# Mutating a nanobody against a bacterial AAA+ ATPase domain-containing protein

The target, a bacterial AAA+ ATPase domain-containing protein: MPISVFDAISHLEQERYRAVVIHTVPEKSPSMSLFFQKLCKQANGKYLDLLEFFIQSPALSESIDRFSPEKFRGLLIEQSQGRSLLVVDRADFLLDTWRKSERQDFFRFINNQWDSYKDGMKAKLIIGLQTSQEIEALKILDSKDQSRIFRLHDFNDIG

The starting nanobody, numbered sequentially along its chain: EVQLLESGGGLVQAGDSLRLSCAASGRSISRFTMGWFRQAPGKEREFVAAIRRNDGSTYYADSVKGRFTISRDNAKNTVYLQMNSLKPEDTAIYYCAASRFNLGGFSDWERYVHYWGQGTQVTVSS

Predicted structure:
Amino acid sequence: MPISVFDAISHLEQERYRAVVIHTVPEKSPSMSLFFQKLCKQANGKYLDLLEFFIQSPALSESIDRFSPEKFRGLLIEQSQGRSLLVVDRADFLLDTWRKSERQDFFRFINNQWDSYKDGMKAKLIIGLQTSQEIEALKILDSKDQSRIFRLHDFNDIG
Amino acid sequence: EVQLLESGGGLVQAGDSLRLSCAASGRSISRFTMGWFRQAPGKEREFVAAIRRNDGSTYYADSVKGRFTISRDNAKNTVYLQMNSLKPEDTAIYYCAASRFNLGGFSDWERYVHYWGQGTQVTVSS
């Protein structure tokens, strides 16, 4: 039964680790982008289209092969400043440049290193990705052992 | 910087085959998703084929699936488009394209191309 994304976001405020992944199949990526934009508009969140962000920066574009998970962590901290919610869309192009061990480092960061007890990481973080075997195998849980990995269709539409 | 130079275009008859080449200079094509676009007179430029930088996966527009094959030779720093069973509808200027991003799926990826070639004309007569 689909749930409200607003209820899920509100629940994250009670959590120490406030990063989640929402994923969908490639065919529904435009629907997920629209969903994220509506969410950010209604929740006063920051919408970051990562692909657009990179193309608009020649320096980032030229250095993409050196844009490690650690650098992405720094970007996420920077982009989340002064916000209660950061939603990152269209990040697959970056993650797909990484080795498997680097993607594992990133998902470990999502799991227990986006830490609201630390300065600069109090925002709720949503990362949108395309569905993959790697994502479906993730075990990233909240304090009540419920998954922090969601499919787009787990949520009701935003009116 | 990367410079892309297409070659191999020309005039052929329907049913013929033609092979386009895109020679790159400046940087290795292994660091780019490489692709081909085409533009017929009076039409928007459209995606034809791409080969993904990391895993070499290939993608094709529906209109060319089964007839066109994209490939690359990293040692020669060159990308190829083998065009078989050519039709008059394939008449266009063909452009080589390169993107630094590891793009999956190619809806709208034209916006994320970093380098374009000058184009080579392919004309297919009845």
């Amino acid at each position: 039964m689909p749930i409200s994304v607003f209820d899920a976001i509100s629940h994250l405020e009670q959590e120490r680790y406030r990063a989640v992944v929402i994923h969908t199949v490639p065919e529904k990526s435009p629907s997920m982008s629209l969903f994220f934009q509506k969410l950010c508009k209604q929740a006063n969140g920051k919408y970051l289209d990562l692909l657009e962000f990179f193309i608009q920066s020649p320096a980032l574009s030229e250095s993409i092969d050196r844009f490690s998970p650690e650098k992405f962590r720094g970007l996420l901290i920077e982009q989340s400043q002064g916000r209660s919610l950061l939603v990152v869309d269209r990040a697959d192009f970056l993650l797909d440049t990484w080795r498997k061990s680097e993607r594992q480092d990133f998902f470990r960061f999502i799991n227990n290193q986006w830490d609201s007890y630390k300065d600069g990481m109090k925002a709720k973080l949503i990362i949108g990705l395309q569905t993959s075997q790697e994502i479906e195998a993730l075990k990233i849980l909240d304090s009540k052992d419920q998954s922090r990995i969601f499919r787009l269709h787990d949520f009701n539409d935003i009116g | 910087e990367v410079q892309l130079l297409e070659s191999g275009g020309g005039l052929v008859q329907a049913g013929d085959s033609l092979r386009l080449s895109c020679a790159a200079s400046g940087r290795s094509i292994s660091r780019f998703t490489m692709g081909w676009f085409r533009q017929a007179p009076g039409k928007e430029r459209e995606f034809v084929a791409a080969i993904r930088r990391n895993d070499g996966s290939t993608y094709y527009a529906d209109s060319v699936k089964g007839r066109f094959t994209i490939s690359r030779d990293n040692a020669k720093n060159t990308v190829y488009l083998q065009m078989n069973s050519l039709k008059p509808e394939d008449t266009a200027i063909y452009y080589c394209a390169a993107s630094r991003f590891n793009l999956g799926g190619f809806s709208d990826w034209e916006r994320y191309v970093h380098y374009w070639g000058q184009g080579t004309q392919v004309t297919v007569s009845s």

Every structure and outcome here is a computed prediction, with nothing measured in a laboratory.

## Leu103→Ala, Ser107→Phe, Arg111→Lys

Problem: How do these three mutations in the binder's CDR3 loop fare against the starting design, the first incumbent?

Solution: Predicted affinity decreases sharply. Leu103 originally rests on target Leu51, Arg111 forms a salt bridge with target Glu52, and Ser107 has no stable partner. Alanine offers less hydrophobic surface and lysine has a shorter reach than arginine, but the mutant cannot be placed reliably, so the cause is uncertain.

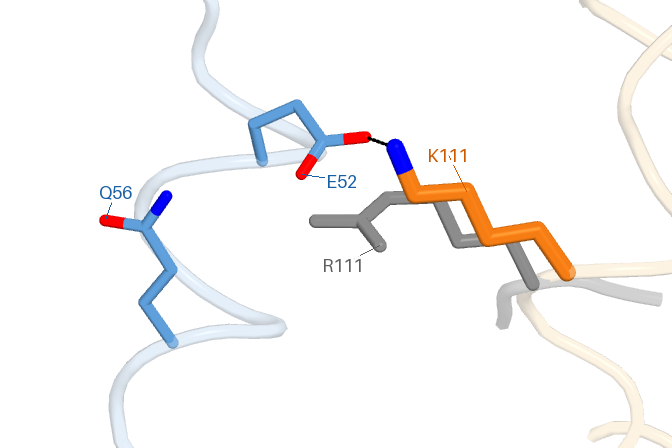
Arg111→Lys near target Glu52 and Gln56, with the old side chain gray, the new one orange and target residues blue. Only one of the repeated predictions is pictured each time, with dashes for its possible hydrogen bonds; the text follows the consensus of the predictions, so the two can differ.

## Gly105→Ile

Problem: What follows from giving this CDR3 position a branched, hydrophobic side chain?

Solution: The mutant scores above the incumbent and replaces it. Glycine had no lasting contact, whereas Ile105 grazes target Pro26. Binder His114 also gains packing against target Ser61, although binder Arg100 loses its salt bridge to target Glu62. Added nonpolar contact or a stiffer loop could explain the gain.

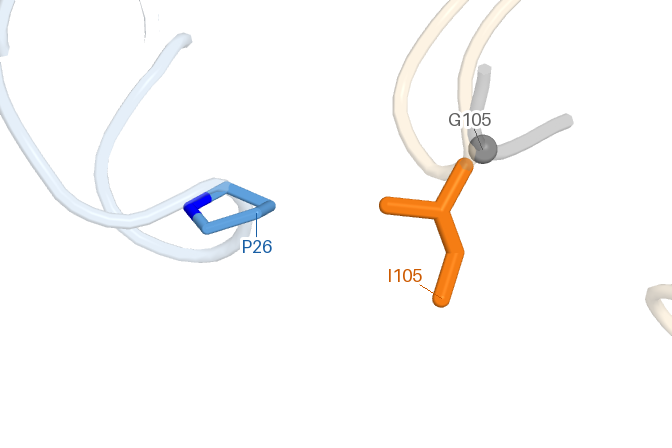
Gly105→Ile beside target Pro26.

## Arg53→His, Asn102→Thr, Tyr112→Ile

Problem: Is this combination across CDR2 and CDR3 expected to help or hurt?

Solution: It is expected to hurt greatly. In the incumbent, Arg53 pairs with target Asp65, Asn102 hydrogen-bonds to the backbone of target Asp96, and Tyr112 hydrogen-bonds to target Glu52 and Arg90. Histidine is mostly neutral and isoleucine has no hydroxyl, so lost polar contacts are plausible, though no dependable pose confirms this.

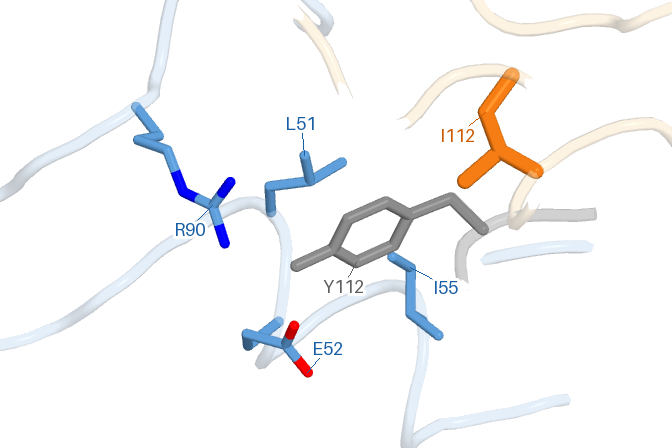
Tyr112→Ile among target Leu51, Glu52, Ile55 and Arg90.

## Arg53→Asn, Arg100→Tyr, Asn102→Phe

Problem: What happens when CDR2 takes an asparagine and CDR3 takes two aromatic rings?

Solution: The result falls far below the incumbent. The mutations remove positive charges facing target Asp65 and Glu62, along with the amide beside target Asp96. This probably suits the acidic surface poorly, but the modelled complex is too uncertain to show new contacts.

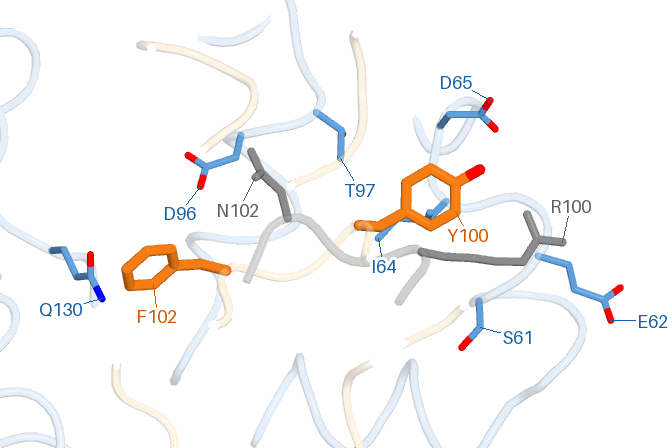
Arg100→Tyr and Asn102→Phe near target Glu62, Asp65 and Asp96.

## Arg100→Thr, Phe101→Tyr, Leu103→Val

Problem: How does predicted affinity respond to these closely spaced CDR3 mutations?

Solution: It decreases steeply. Binder Phe101 normally nestles among target Leu51, Phe54, Ile55, Ser61, Ile64 and Phe93, a largely hydrophobic pocket where a hydroxyl could be costly. Shortening Arg100, which lies against target Glu62, or Leu103, which brushes target Leu51, may also matter. No trustworthy pose emerges to distinguish these possibilities.

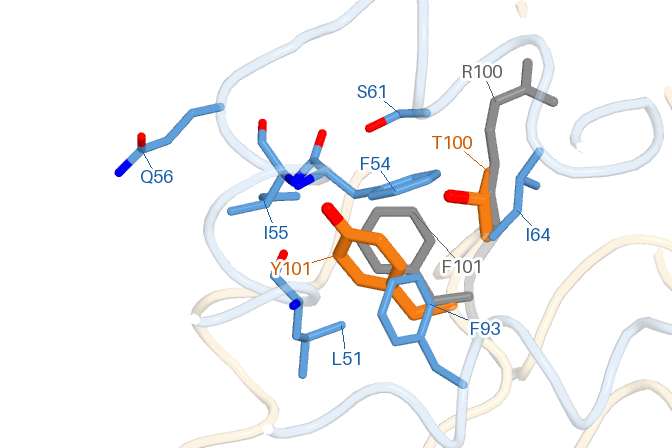
Phe101→Tyr and Arg100→Thr, laid onto the earlier design's pose, near target Leu51, Phe54, Ile55, Ile64 and Phe93.

## His114→Gly

Problem: What is the effect of removing this CDR3 side chain?

Solution: A large decrease in predicted affinity follows. His114 leans on target Ile55 and Ser61, and glycine keeps neither contact. Binder Phe101 also loses touch with Ser61, while a new salt bridge from binder Arg27 to target Glu62 fails to compensate. Both lost packing and a looser backbone may contribute.

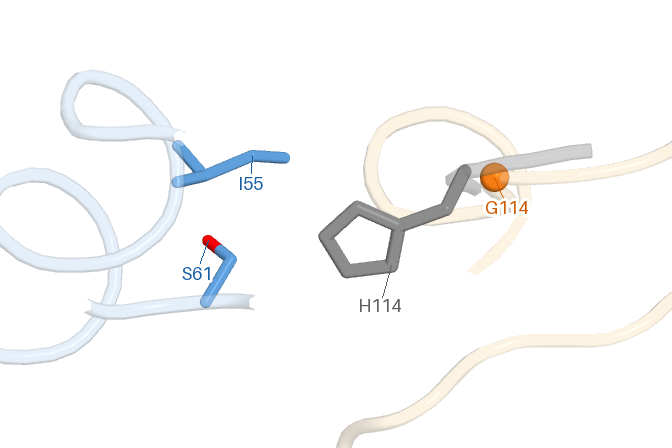
His114→Gly beside target Ile55 and Ser61.

## Arg100→Lys, Asn102→Lys, Phe106→Arg

Problem: Where does a mutant with this more positive CDR3 rank?

Solution: It scores far below the incumbent. Beforehand, Arg100 contacts target Glu62 and Asn102 contacts target Asp96, while Phe106 has no regular partner. The mutant's position on the target is unresolved, but extra positive charge alone seems insufficient, even near acidic residues.

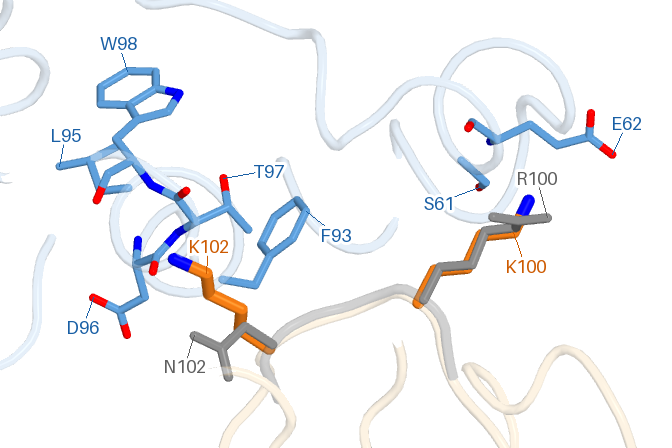
Arg100→Lys and Asn102→Lys, laid onto the earlier design's pose, near target Ser61, Glu62, Phe93 and Asp96.

## Arg53→Leu

Problem: What does exchanging this CDR2 arginine for leucine do on its own?

Solution: Predicted affinity decreases. The salt bridge to target Asp65 disappears, and leucine finds no substitute contact. Neighbouring binder Asn54 also loses its hydrogen bond to the backbone of target Asp96. This isolated mutation suggests that the charge pair is useful.

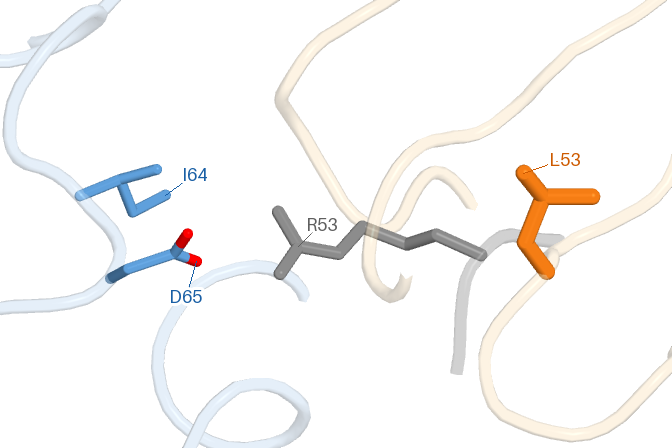
Arg53→Leu near target Ile64 and Asp65.

## Arg53→Tyr, Ile105→Ser, Tyr112→Leu

Problem: How does a CDR2 tyrosine fare alongside two smaller CDR3 side chains?

Solution: Together they are expected to hurt substantially. Tyr53 trades the salt bridge with target Asp65 for a glancing contact with target Thr97, and Ser105 no longer reaches target Pro26. Leu112 still covers target Leu51 and Ile55 but cannot hydrogen-bond to Glu52 or Arg90. Binder Arg100 gains polar contacts with target Glu62 and Asp65, apparently too little to offset the losses.

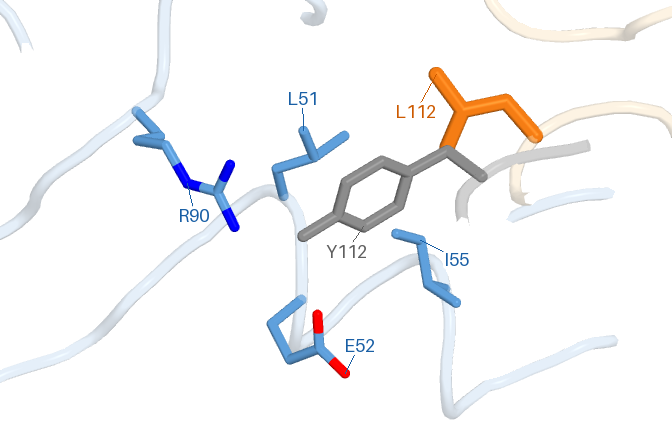
Tyr112→Leu among target Leu51, Glu52, Ile55 and Arg90.

## Leu103→Phe

Problem: Does a larger hydrophobic residue at this CDR3 position raise or lower predicted affinity?

Solution: It lowers predicted affinity considerably. Leucine only brushes target Leu51, phenylalanine makes no consistent contact, and binder His114 loses its packing against target Ser61. These small differences do not readily explain so large an effect.

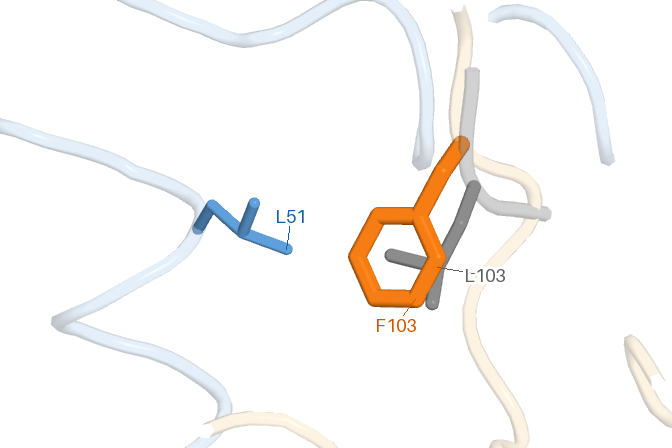
Leu103→Phe beside target Leu51.

## Arg53→Tyr, Leu103→Tyr, Tyr112→Met

Problem: What results from adding tyrosines to CDR2 and CDR3 while replacing an existing one with methionine?

Solution: The mutant scores below the incumbent. Tyr103 reaches target Phe93, so a ring at this position can find a partner. However, Tyr53 merely skims target Thr97 instead of pairing with Asp65, and Met112 retains only target Leu51 among tyrosine's partners. Those losses may outweigh both the new packing and binder Arg100's added polar contacts with target Glu62 and Asp65.

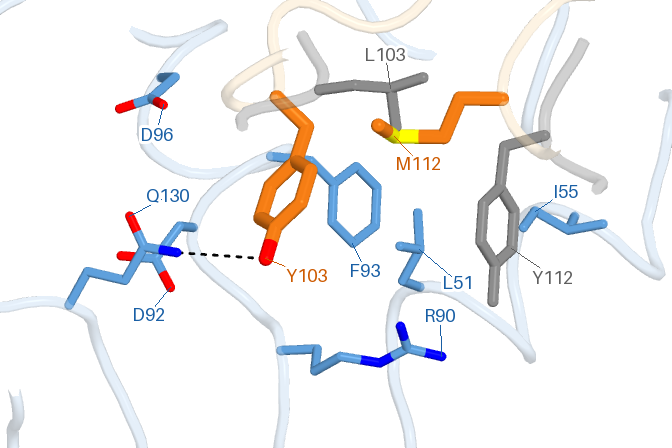
Tyr112→Met and Leu103→Tyr near target Leu51, Ile55, Arg90 and Phe93.

## Arg52→Phe

Problem: How does an aromatic ring compare with arginine at this CDR2 position?

Solution: Predicted affinity drops markedly. Arg52 forms a salt bridge with target Asp96, which uncharged phenylalanine cannot reproduce. Binder Asn102 also loses its packing and hydrogen bond to that aspartate, suggesting that the mutation disturbs this whole edge of the interface.

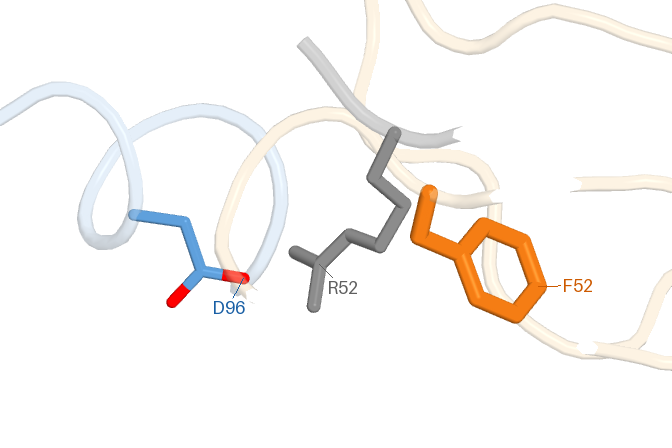
Arg52→Phe beside target Asp96.

## Tyr112→Phe

Problem: What happens when this CDR3 residue keeps its ring but has no hydroxyl?

Solution: The mutation is expected to hurt. Phe112 preserves the packing against target Leu51, Glu52 and Ile55, but the hydrogen bonds to Glu52 and Arg90 vanish. Binder Arg111 also stops packing against Glu52, while binder Asp108 gains a salt bridge to Arg90. The hydroxyl appears to contribute something the ring alone cannot.

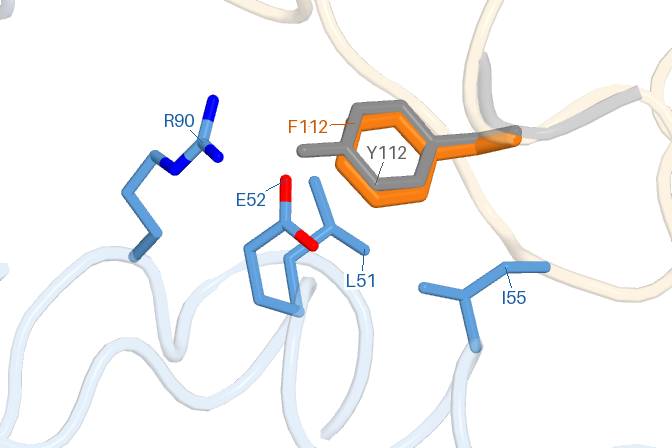
Tyr112→Phe among target Leu51, Glu52, Ile55 and Arg90.

## Ser99→Ile, Phe106→Tyr, Val113→Tyr

Problem: What comes of enlarging these three CDR3 side chains?

Solution: Predicted affinity increases, making this mutant the incumbent. None of the original residues contacts the target steadily. Now Tyr106 lies against target Leu51 and Arg90, Ile99 lightly meets target Ile55, and Tyr113 remains without a partner. Tyrosine's ring and polar tip may suit the mixed leucine and arginine surface, although no single mutation can be credited.

Elsewhere, binder Arg27 and Arg100 gain salt bridges to target Glu62 and Asp65 respectively, and binder Ile105 reaches target Pro30. Binder Arg52 and Asn102 give up their contacts with target Asp96.

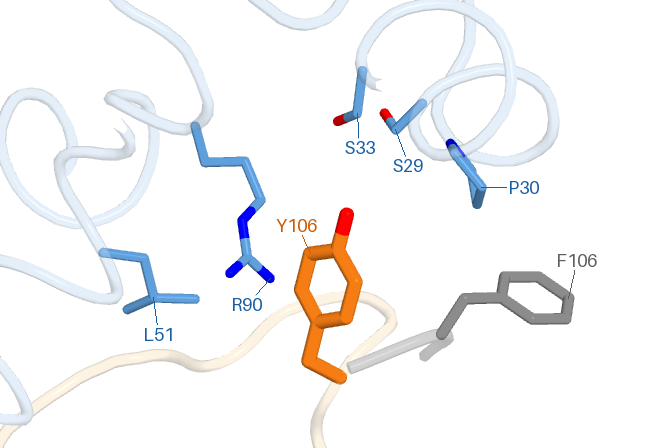
Phe106→Tyr, with the old binder laid onto the new pose, near target Pro30, Leu51 and Arg90.

## Tyr115→Leu

Problem: How does leucine fare at the end of CDR3?

Solution: It leaves the mutant far below the incumbent. Tyr115 rests against target Glu62 and hydrogen-bonds to it, whereas the shorter, nonpolar leucine does neither. Binder His114 also loses its hold on target Ile55, and binder Ile105 leaves target Pro30, so the tyrosine may help seat the wider loop.

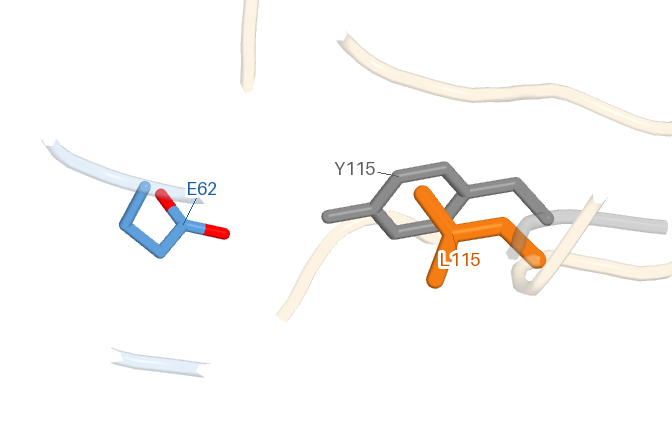
Tyr115→Leu beside target Glu62.

## Thr33→Ala

Problem: What does trimming this CDR1 side chain do?

Solution: It is expected to help, and the mutant becomes the incumbent. Neither threonine nor alanine maintains a target contact, so the effect is probably indirect. Binder Arg52 regains its salt bridge to target Asp96, and binder Arg100 adds a salt bridge to target Glu62 and a hydrogen bond to its backbone. Meanwhile, binder Ile105 loses target Pro30, and binder Tyr112 loses its hydrogen bond to target Glu52. The smaller residue may let neighbouring loops settle differently.

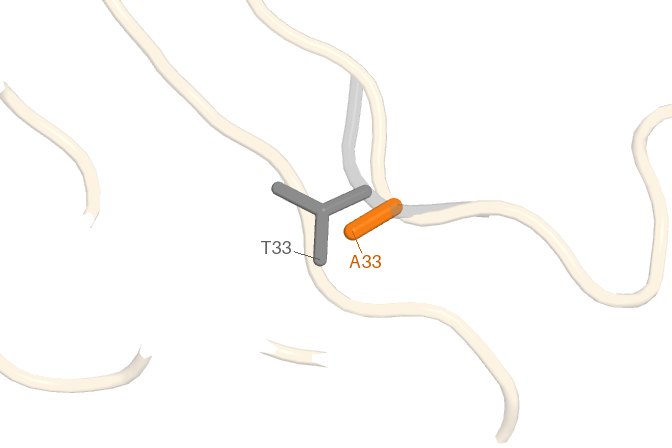
Thr33→Ala, with no target residue near enough to draw.

## Tyr115→Glu

Problem: What is the effect of ending CDR3 with an acidic residue?

Solution: Predicted affinity decreases greatly. The hydrogen bond to target Glu62 is lost, and Glu115 finds no partner. Binder Arg100 and His114 lose hydrogen bonds to the target backbone, and Arg100 loses its salt bridge to target Asp65. Charge repulsion may contribute, but neutral leucine also fares badly here, so losing tyrosine is the simpler shared explanation.

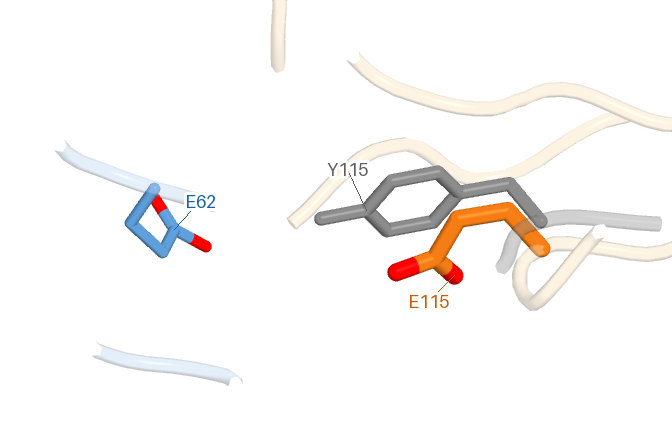
Tyr115→Glu beside target Glu62.

## The final design and what the target wants

The best design carries Thr33→Ala, Ser99→Ile, Gly105→Ile, Phe106→Tyr and Val113→Tyr. It scores far above the start and has a confidently predicted interface.

Final sequence: EVQLLESGGGLVQAGDSLRLSCAASGRSISRFAMGWFRQAPGKEREFVAAIRRNDGSTYYADSVKGRFTISRDNAKNTVYLQMNSLKPEDTAIYYCAAIRFNLGIYSDWERYYHYWGQGTQVTVSS

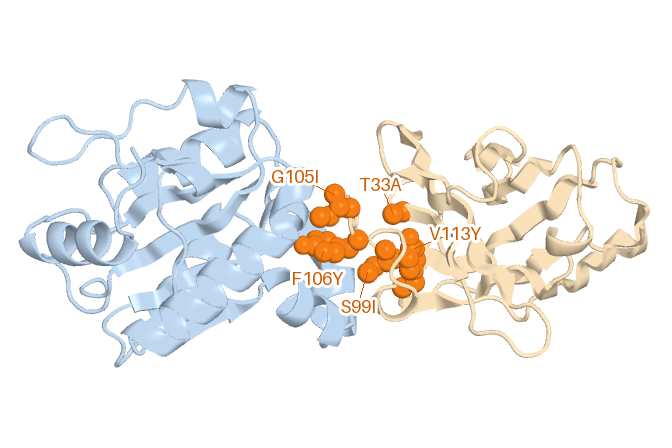
The final complex, with the target pale blue, the binder pale orange and side chains that differ from the start as orange spheres.

The predictions favor a binder that covers the target's hydrophobic patch around Leu51, Phe54, Ile55, Ile64 and Phe93. Binder Phe101 occupies its centre, although it is never mutated alone. Around it, the favored side chains combine rings with polar groups: Tyr112 against target Leu51, Ile55 and Arg90, His114 against target Ile55 and Pro58, and Tyr115 hydrogen-bonded to target Glu62. Binder Tyr106 fits this pattern, but is supported only together with Ile99 and Tyr113.

They also favor well-placed arginines along the acidic rim. Binder Arg52 pairs with target Asp96 and binder Arg53 with target Asp65, each supported by a single mutation. Binder Arg27, Arg31, Arg100 and Arg111 complete the modelled network with target Glu62, Asp65 and Glu52. Hydrophobic isoleucine at binder position 105, beside target Pro26, and small alanine at binder position 33 are preferred over the starting residues.

The predictions disfavor swapping binder Arg52 or Arg53 for hydrophobic residues, removing the hydroxyl of Tyr112, reducing His114 to glycine, replacing Tyr115 with leucine or glutamate, and putting phenylalanine in place of Leu103.